# Substitutions in an antibody against a Chitinophaga sorting-domain protein

Our target is a secretion system C-terminal sorting domain-containing protein from an unclassified Chitinophaga: MNILRLHTQSKLERMMSCQPSILAIQSFRQEADMIEVSAYPNPVSDVLYFDLKHKMGNYTDKVVRAATLTNLEGQLLYQKLFTKGDEYRINIPVALRGMFILKLTDNDGEIHTKKILINKEL

Our starting binder is an antibody Fv: VH: EVQLVESGGGLVQPGGSLRLSCVASGLTSDNSVASWVRQAPGKGLEWVSAILIVTKITYYSDSVKGRFTISRDSSMNTLYLQMDSLRVEDTAVYFCARIPDKGDELPYPLRQPLDYWGQGTLVTVSS VL: QSVVTQPPSVSAAPGQKVTISCSGGSFGSSLSSVSWYQQLPGTAPKLLIYDNNKRPSGIPDRFSGSKSGTSATLDITGLQTGDEADYYCGTWDSSLNAWVFGGGTKLTVL

The predicted pose of the binder on its target:
């Protein structure tokens, strides 16, 4: 893990002046831990809808900025970007079947994942 | 008009480090894949690395894995290649390249062609 | 050694046709997409063909591509002295998790 913190200082001054930055990072990580992916239908055939929800049902300001699909081997099959107000959905690429990983990148750059089963009809 | 301009090449000794930059202008979408491709003198093209600009998913050729790092700045207009533990066989012209502008939907990002190219920057690794 | 093989050189007279081949296991997937690049002497590569047989805007129709099985071809008709360049095929290889280029073909217009 790469840590980009300013603890080398005039040292106490930087540590103290970095406290807001450290607290923001810690608060961000704690909020991300409470965020889960809601994705439906699962299994999916054609269109997958999704959102980021707070696990306890509380308000969250997390929004989706990107969605990617990868297979279990890590191959990247699809990426869609979103802006504020967009409906969070993707069209499942043709010929995909089986288990995939949906990765949602939020407005803070955090990644949230969910396993998706694709059952395409013939 | 899309333009890519590389810089940061130069002469370096084996075991040394160098950071290349590529500044992009004229692109209409950040939903893109950026790549580094190199060409040793008198030789063919060799793909080096790629990054998805927004999500920062990265890929490396086996020849550079563990030694080179692809990244981009917060504006997403500047692509970097940090090259460490340089070897004589890393001597080449390094090009940056980008896929076509596809808008918000990008199926099979890595299968997209390399549409835009910079002029290249020369890296020479020699004692 | 390149996973993808091209002849090292081809030549023909102005006005004639040449075919440059490109083969390798990287093209065997039904999802593979082959692109071709022209590199004029002293310049950066330029996209010539993508998605096996499609031309970007500005590329004349005397350049055409095709793919069948593990092989792809670039055809150039009405050969001009300005076509003298190195030509590369390329594709993403999912098994290698890497982009691969052929070794390149030098076209000489005699």

The site centres on target residues Gln75 to Leu81, a loop running into a strand. The antibody's CDR-H3 pairs with that strand, backbone to backbone. Numbering is sequential along each chain, rather than following an antibody scheme.

Every structure and outcome here is computed, and none comes from measuring binding. We compare each candidate with the reference, the best design so far.

## Glycine in place of heavy-chain Leu52

Leu52, in CDR-H2, rests against target Leu76. With glycine there, the candidate scores far below the reference. No reliable pose emerges, but removing the side chain probably costs an important hydrophobic contact and may loosen the loop.

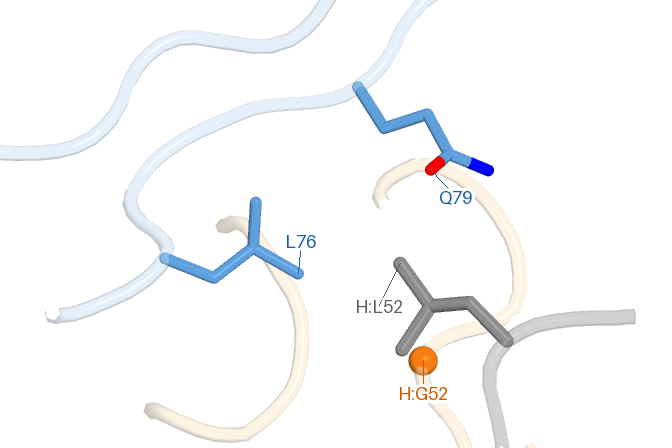
Glycine (orange) in place of heavy-chain Leu52 (gray), overlaid on the earlier pose, with target Leu76 and Gln79 (blue). Here and below, any dashes link polar atoms that lie close in one sampled model; a bond that most other predictions lack is treated as absent in the text.

## Asparagine in place of heavy-chain Asp104

In CDR-H3, Asp104 shares a backbone hydrogen bond with target Leu81 and lies near target Asp86, also negatively charged. This candidate scores above the reference and replaces it. Asparagine keeps the bond and packs against Leu81, while heavy-chain Leu110 gains contact with target Leu76. Relief of charge repulsion is the likely reason.

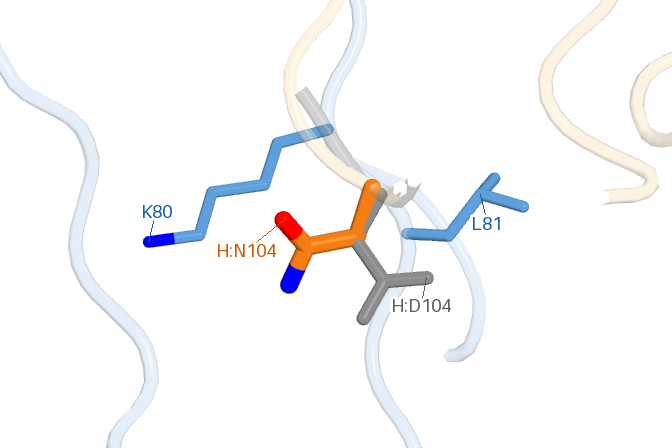
Asparagine in place of heavy-chain Asp104, with target Lys80 and Leu81.

## Leucine in place of heavy-chain Val54

Val54, in CDR-H2, leans on target Leu81. Leucine scores far below the reference. Yet it still meets Leu81, and heavy-chain Pro107 and Pro109 pick up packing against target Tyr78. The contacts do not explain the drop.

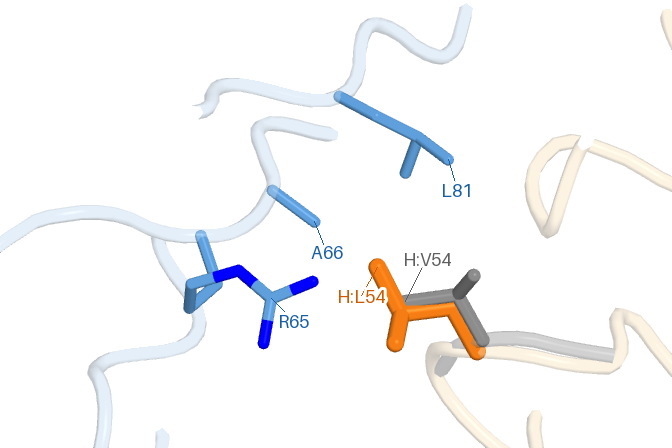
Leucine in place of heavy-chain Val54, with target Arg65, Ala66 and Leu81.

## Methionine in place of heavy-chain Leu52

We return to Leu52 and its partner, target Leu76. Methionine scores below the reference. It reaches Leu76, but heavy-chain Leu110 no longer does, and heavy-chain Thr55 loses its hydrogen bond to target Gln79. Leucine's branched shape may matter alongside its hydrophobicity.

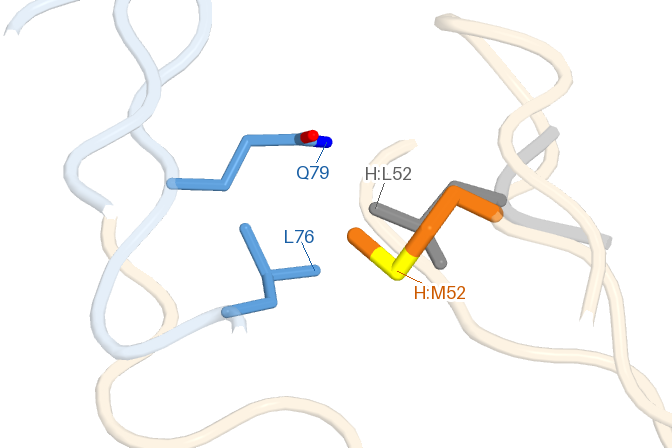
Methionine in place of heavy-chain Leu52, with target Leu76 and Gln79.

## Asparagine in place of heavy-chain Tyr108

Tyr108, in CDR-H3, meets target Leu77 through both packing and a backbone hydrogen bond. The substitution scores far below the reference, leaving the pose uncertain. A small polar side chain probably cannot replace the ring's broad surface.

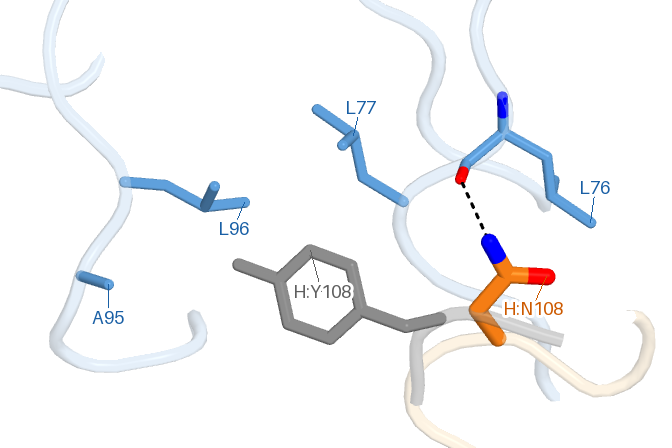
Asparagine in place of heavy-chain Tyr108, with target Leu76, Leu77, Ala95 and Leu96.

## Glutamine in place of heavy-chain Leu110

Further along CDR-H3, Leu110 sits against target Leu76. Here the candidate scores below the reference. Glutamine preserves the packing and adds a hydrogen bond to Leu76's backbone, but perhaps that does not repay the cost of burying a polar group.

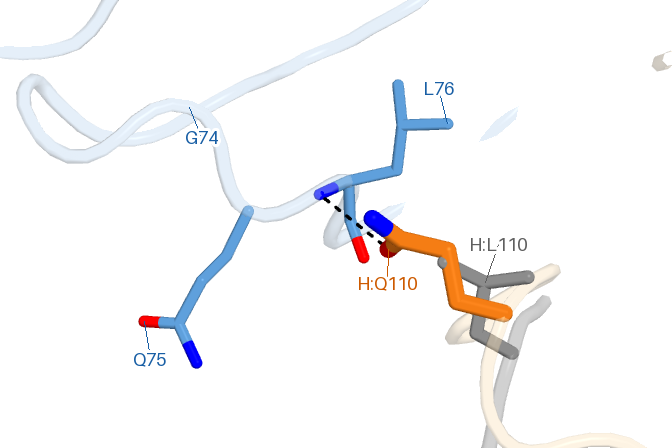
Glutamine in place of heavy-chain Leu110, with target Gly74, Gln75 and Leu76.

## Leucine, alanine, valine and histidine in place of heavy-chain Val54, Thr55, Lys56 and Tyr108

Val54 touches target Leu81, Thr55 hydrogen-bonds to target Gln79, Lys56 has no steady partner, and Tyr108 pairs with target Leu77. Together, the substitutions score above the reference, and we carry all four forward.

Leu54 packs against target Arg65 and Leu81, and Ala55's backbone bonds to target Thr105. Val56 grazes target Thr105, Gly109 and Ile111, while His108 keeps tyrosine's contacts. Elsewhere, heavy-chain Ile57 meets target Thr68, and light-chain Asn97 bonds to the backbone of target Gly74. Target Gln79 loses its bonds to heavy-chain residues 31 and 55, and heavy-chain Glu105 loses its salt bridge to target Lys80.

CDR-H2 seems to settle across more of the target, though no single substitution can take the credit. Notice that Leu54, harmful alone, is accommodated in this company.

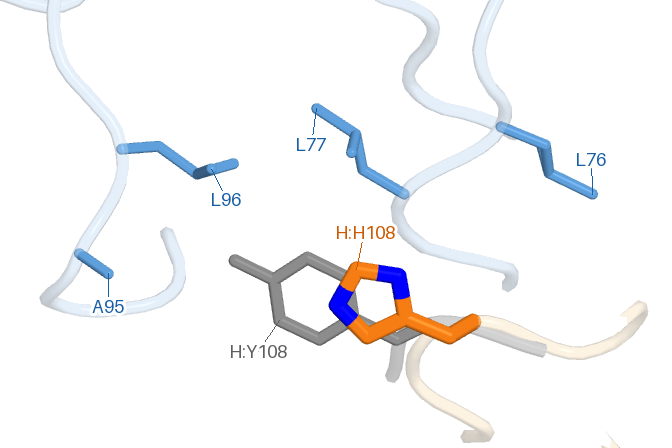
Histidine in place of heavy-chain Tyr108, with target Leu76, Leu77, Ala95 and Leu96.

## Leucine in place of heavy-chain Pro107

Pro107, in CDR-H3, only brushes target Leu77 and Tyr78. Leucine scores above the reference, so we keep it. It reaches target Pro93, and this hydrophobic contact plausibly outweighs the loss of light-chain Ser94's backbone bond to target Gln75.

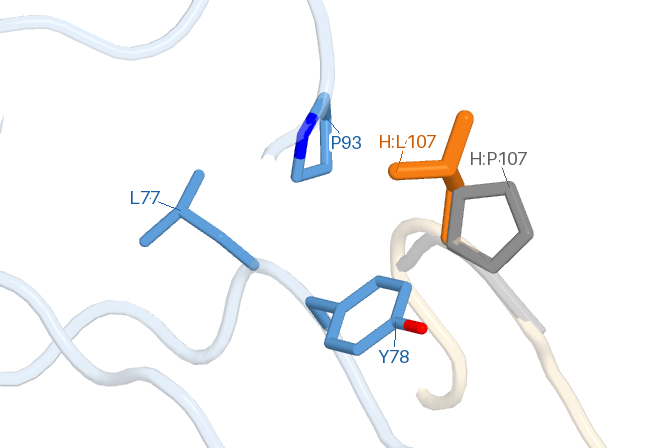
Leucine in place of heavy-chain Pro107, with target Leu77, Tyr78 and Pro93.

## Tyrosine in place of heavy-chain Glu105

Glu105, in CDR-H3, now hydrogen-bonds to target Tyr78 and lies against it and target Lys80. With tyrosine, the design scores far below the reference and cannot be placed confidently. The ring may be too bulky, or the negative charge may still matter near Lys80.

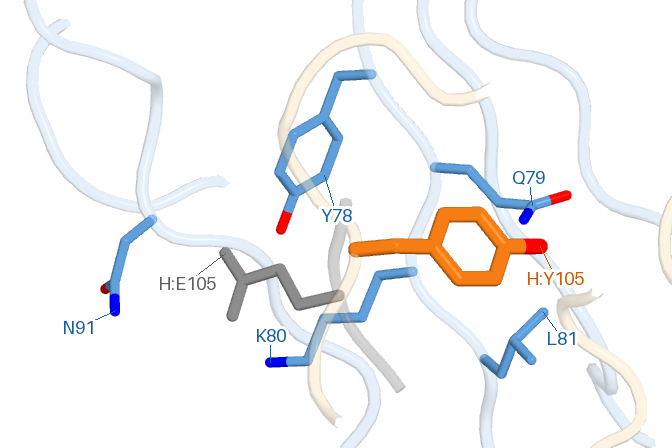
Tyrosine in place of heavy-chain Glu105, overlaid on the earlier pose, with target Tyr78, Lys80 and Asn91.

## Serine in place of heavy-chain Asp30

Over in CDR-H1, Asp30 skims target Leu81. Serine scores about level with the reference, which stays. Its contact is just as faint, suggesting that this position contributes little.

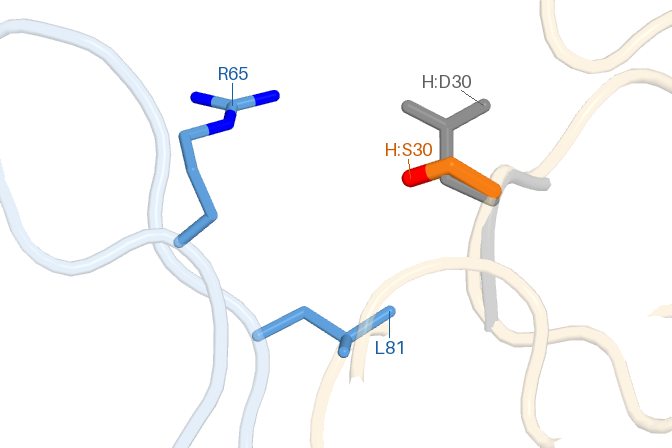
Serine in place of heavy-chain Asp30, with target Arg65 and Leu81.

## Proline in place of heavy-chain Leu54

Leu54 rests on target Leu81. The proline candidate scores far below the reference. That contact survives, but the backbones of heavy-chain Ile53 and Ala55 now bond to target Gln79. Ala55 leaves target Thr105, and heavy-chain Ile57 and His108 stop packing against target Thr68 and Leu77, respectively. Proline's rigid backbone probably reshapes CDR-H2.

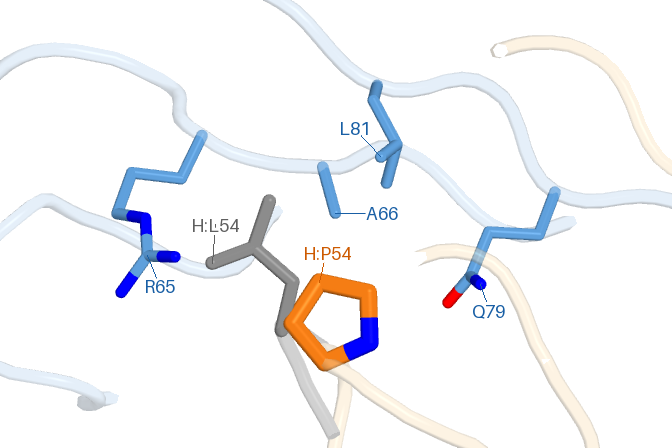
Proline in place of heavy-chain Leu54, with target Arg65, Ala66, Gln79 and Leu81.

## Phenylalanine in place of heavy-chain His108

His108 packs against target Leu77 and bonds to its backbone. Phenylalanine roughly ties with the reference, so histidine stays. The contacts are unchanged, suggesting that the ring matters more than its polar atoms.

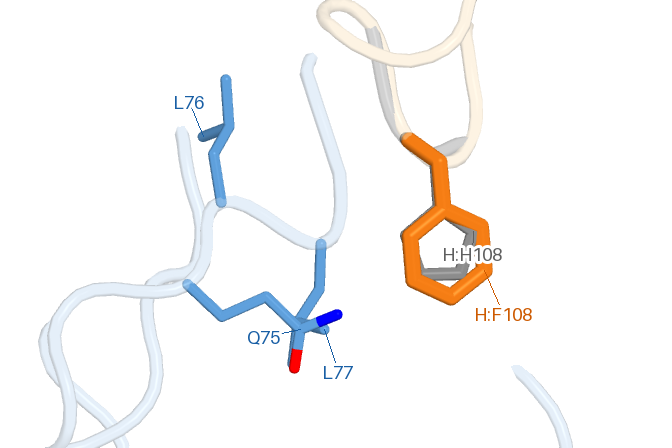
Phenylalanine in place of heavy-chain His108, with target Gln75, Leu76 and Leu77.

## Isoleucine, leucine and valine in place of heavy-chain Asn31, Val56 and Leu106, and tryptophan in place of light-chain Ser94

Asn31 grazes target Leu81, and Val56 brushes target Thr105, Gly109 and Ile111. Leu106 pairs its backbone with target Gln79, while Ser94, in CDR-L3, touches target Gln75. The combination scores far below the reference.

Ile31 has no lasting contact, Leu56 packs against target Gly109, and Val106 keeps the pairing. Trp94 covers target Gln75 and Leu77, its backbone bonding to Gln75, and heavy-chain Asn104 adds a bond to target Leu81's backbone. These contacts do not account for the fall, and we cannot single out a culprit.

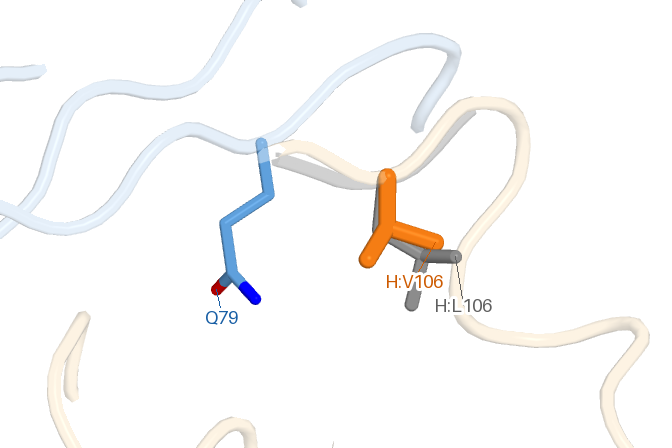
Valine in place of heavy-chain Leu106, with target Gln79.

## Aspartate in place of heavy-chain Pro109

Pro109, in CDR-H3, lies against target Leu76. Aspartate scores far below the reference and yields no dependable pose. Putting charge beside Leu76 is probably costly, and the loop may also need proline's stiffness.

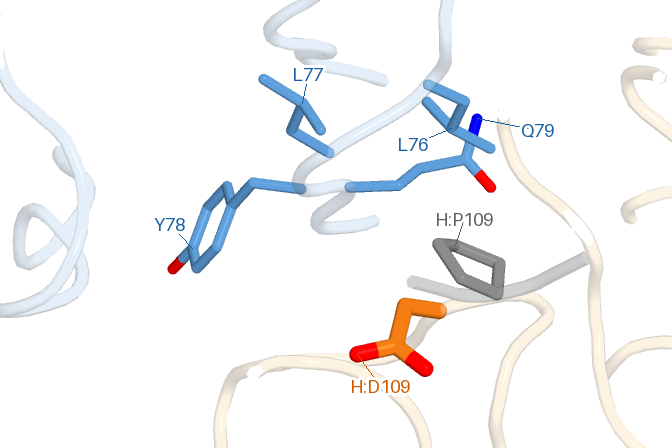
Aspartate in place of heavy-chain Pro109, with target Leu76, Leu77, Tyr78 and Gln79.

## Proline in place of heavy-chain Asn104

Asn104 packs against target Leu81 and pairs with its backbone. Proline scores on a par with the reference, and we retain asparagine. The contacts persist, the bond presumably using proline's carbonyl. This fits the idea that shedding aspartate's charge is what helps here.

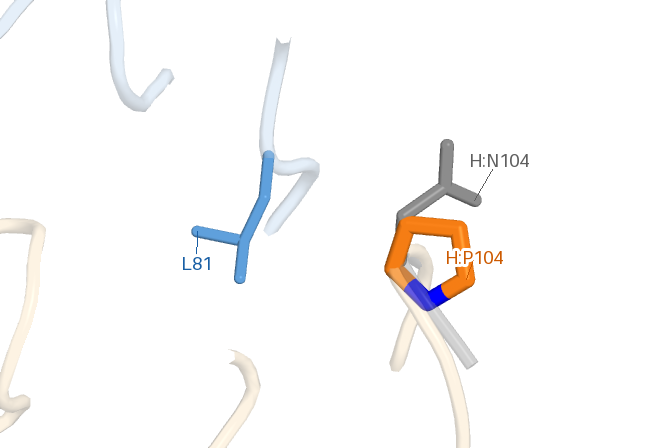
Proline in place of heavy-chain Asn104, with target Leu81.

## What this target wants from a binder

Our best design scores far above the start and has a confidently predicted interface. It carries heavy-chain Leu54, Ala55, Val56, Asn104, Leu107 and His108.

Its sequence is: VH: EVQLVESGGGLVQPGGSLRLSCVASGLTSDNSVASWVRQAPGKGLEWVSAILILAVITYYSDSVKGRFTISRDSSMNTLYLQMDSLRVEDTAVYFCARIPDKGNELLHPLRQPLDYWGQGTLVTVSS VL: QSVVTQPPSVSAAPGQKVTISCSGGSFGSSLSSVSWYQQLPGTAPKLLIYDNNKRPSGIPDRFSGSKSGTSATLDITGLQTGDEADYYCGTWDSSLNAWVFGGGTKLTVL

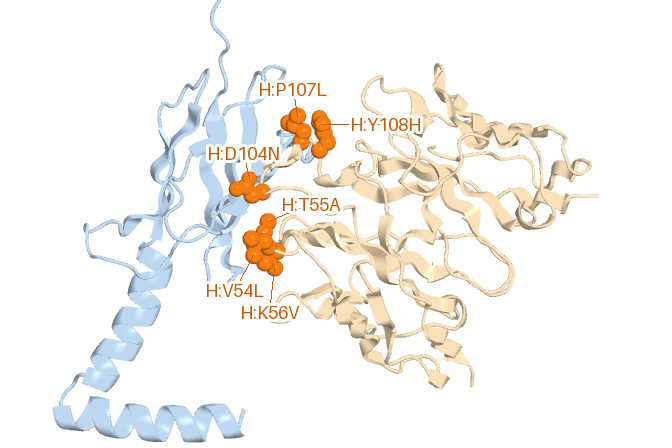
The final complex, with the target pale blue, the binder pale orange and substituted side chains as orange spheres.

The predictions favor a CDR-H3 that pairs along the target strand, with heavy-chain positions 104, 106 and 108 bonding to the backbones of target Leu81, Gln79 and Leu77. Along that loop, they prefer a neutral residue at 104, glutamate over tyrosine at 105, leucine at 107 reaching target Pro93, and an aromatic ring at 108.

They also favor a nonpolar cluster around target Leu76, supplied by heavy-chain Leu52, Pro109 and Leu110. CDR-H2 extends the interface to target Thr68 and Thr105, though its substitutions are supported only as a group with heavy-chain His108. Light-chain Ser94 and Asn97 meet target Gln75 and Gly74.

In the heavy chain, the predictions argue against glycine or methionine at 52, proline at 54, leucine at 54 on its own, losing the ring at 108, and polar or charged side chains facing target Leu76. Finally, extra contacts alone are a poor guide: several candidates gain them and still score below the reference.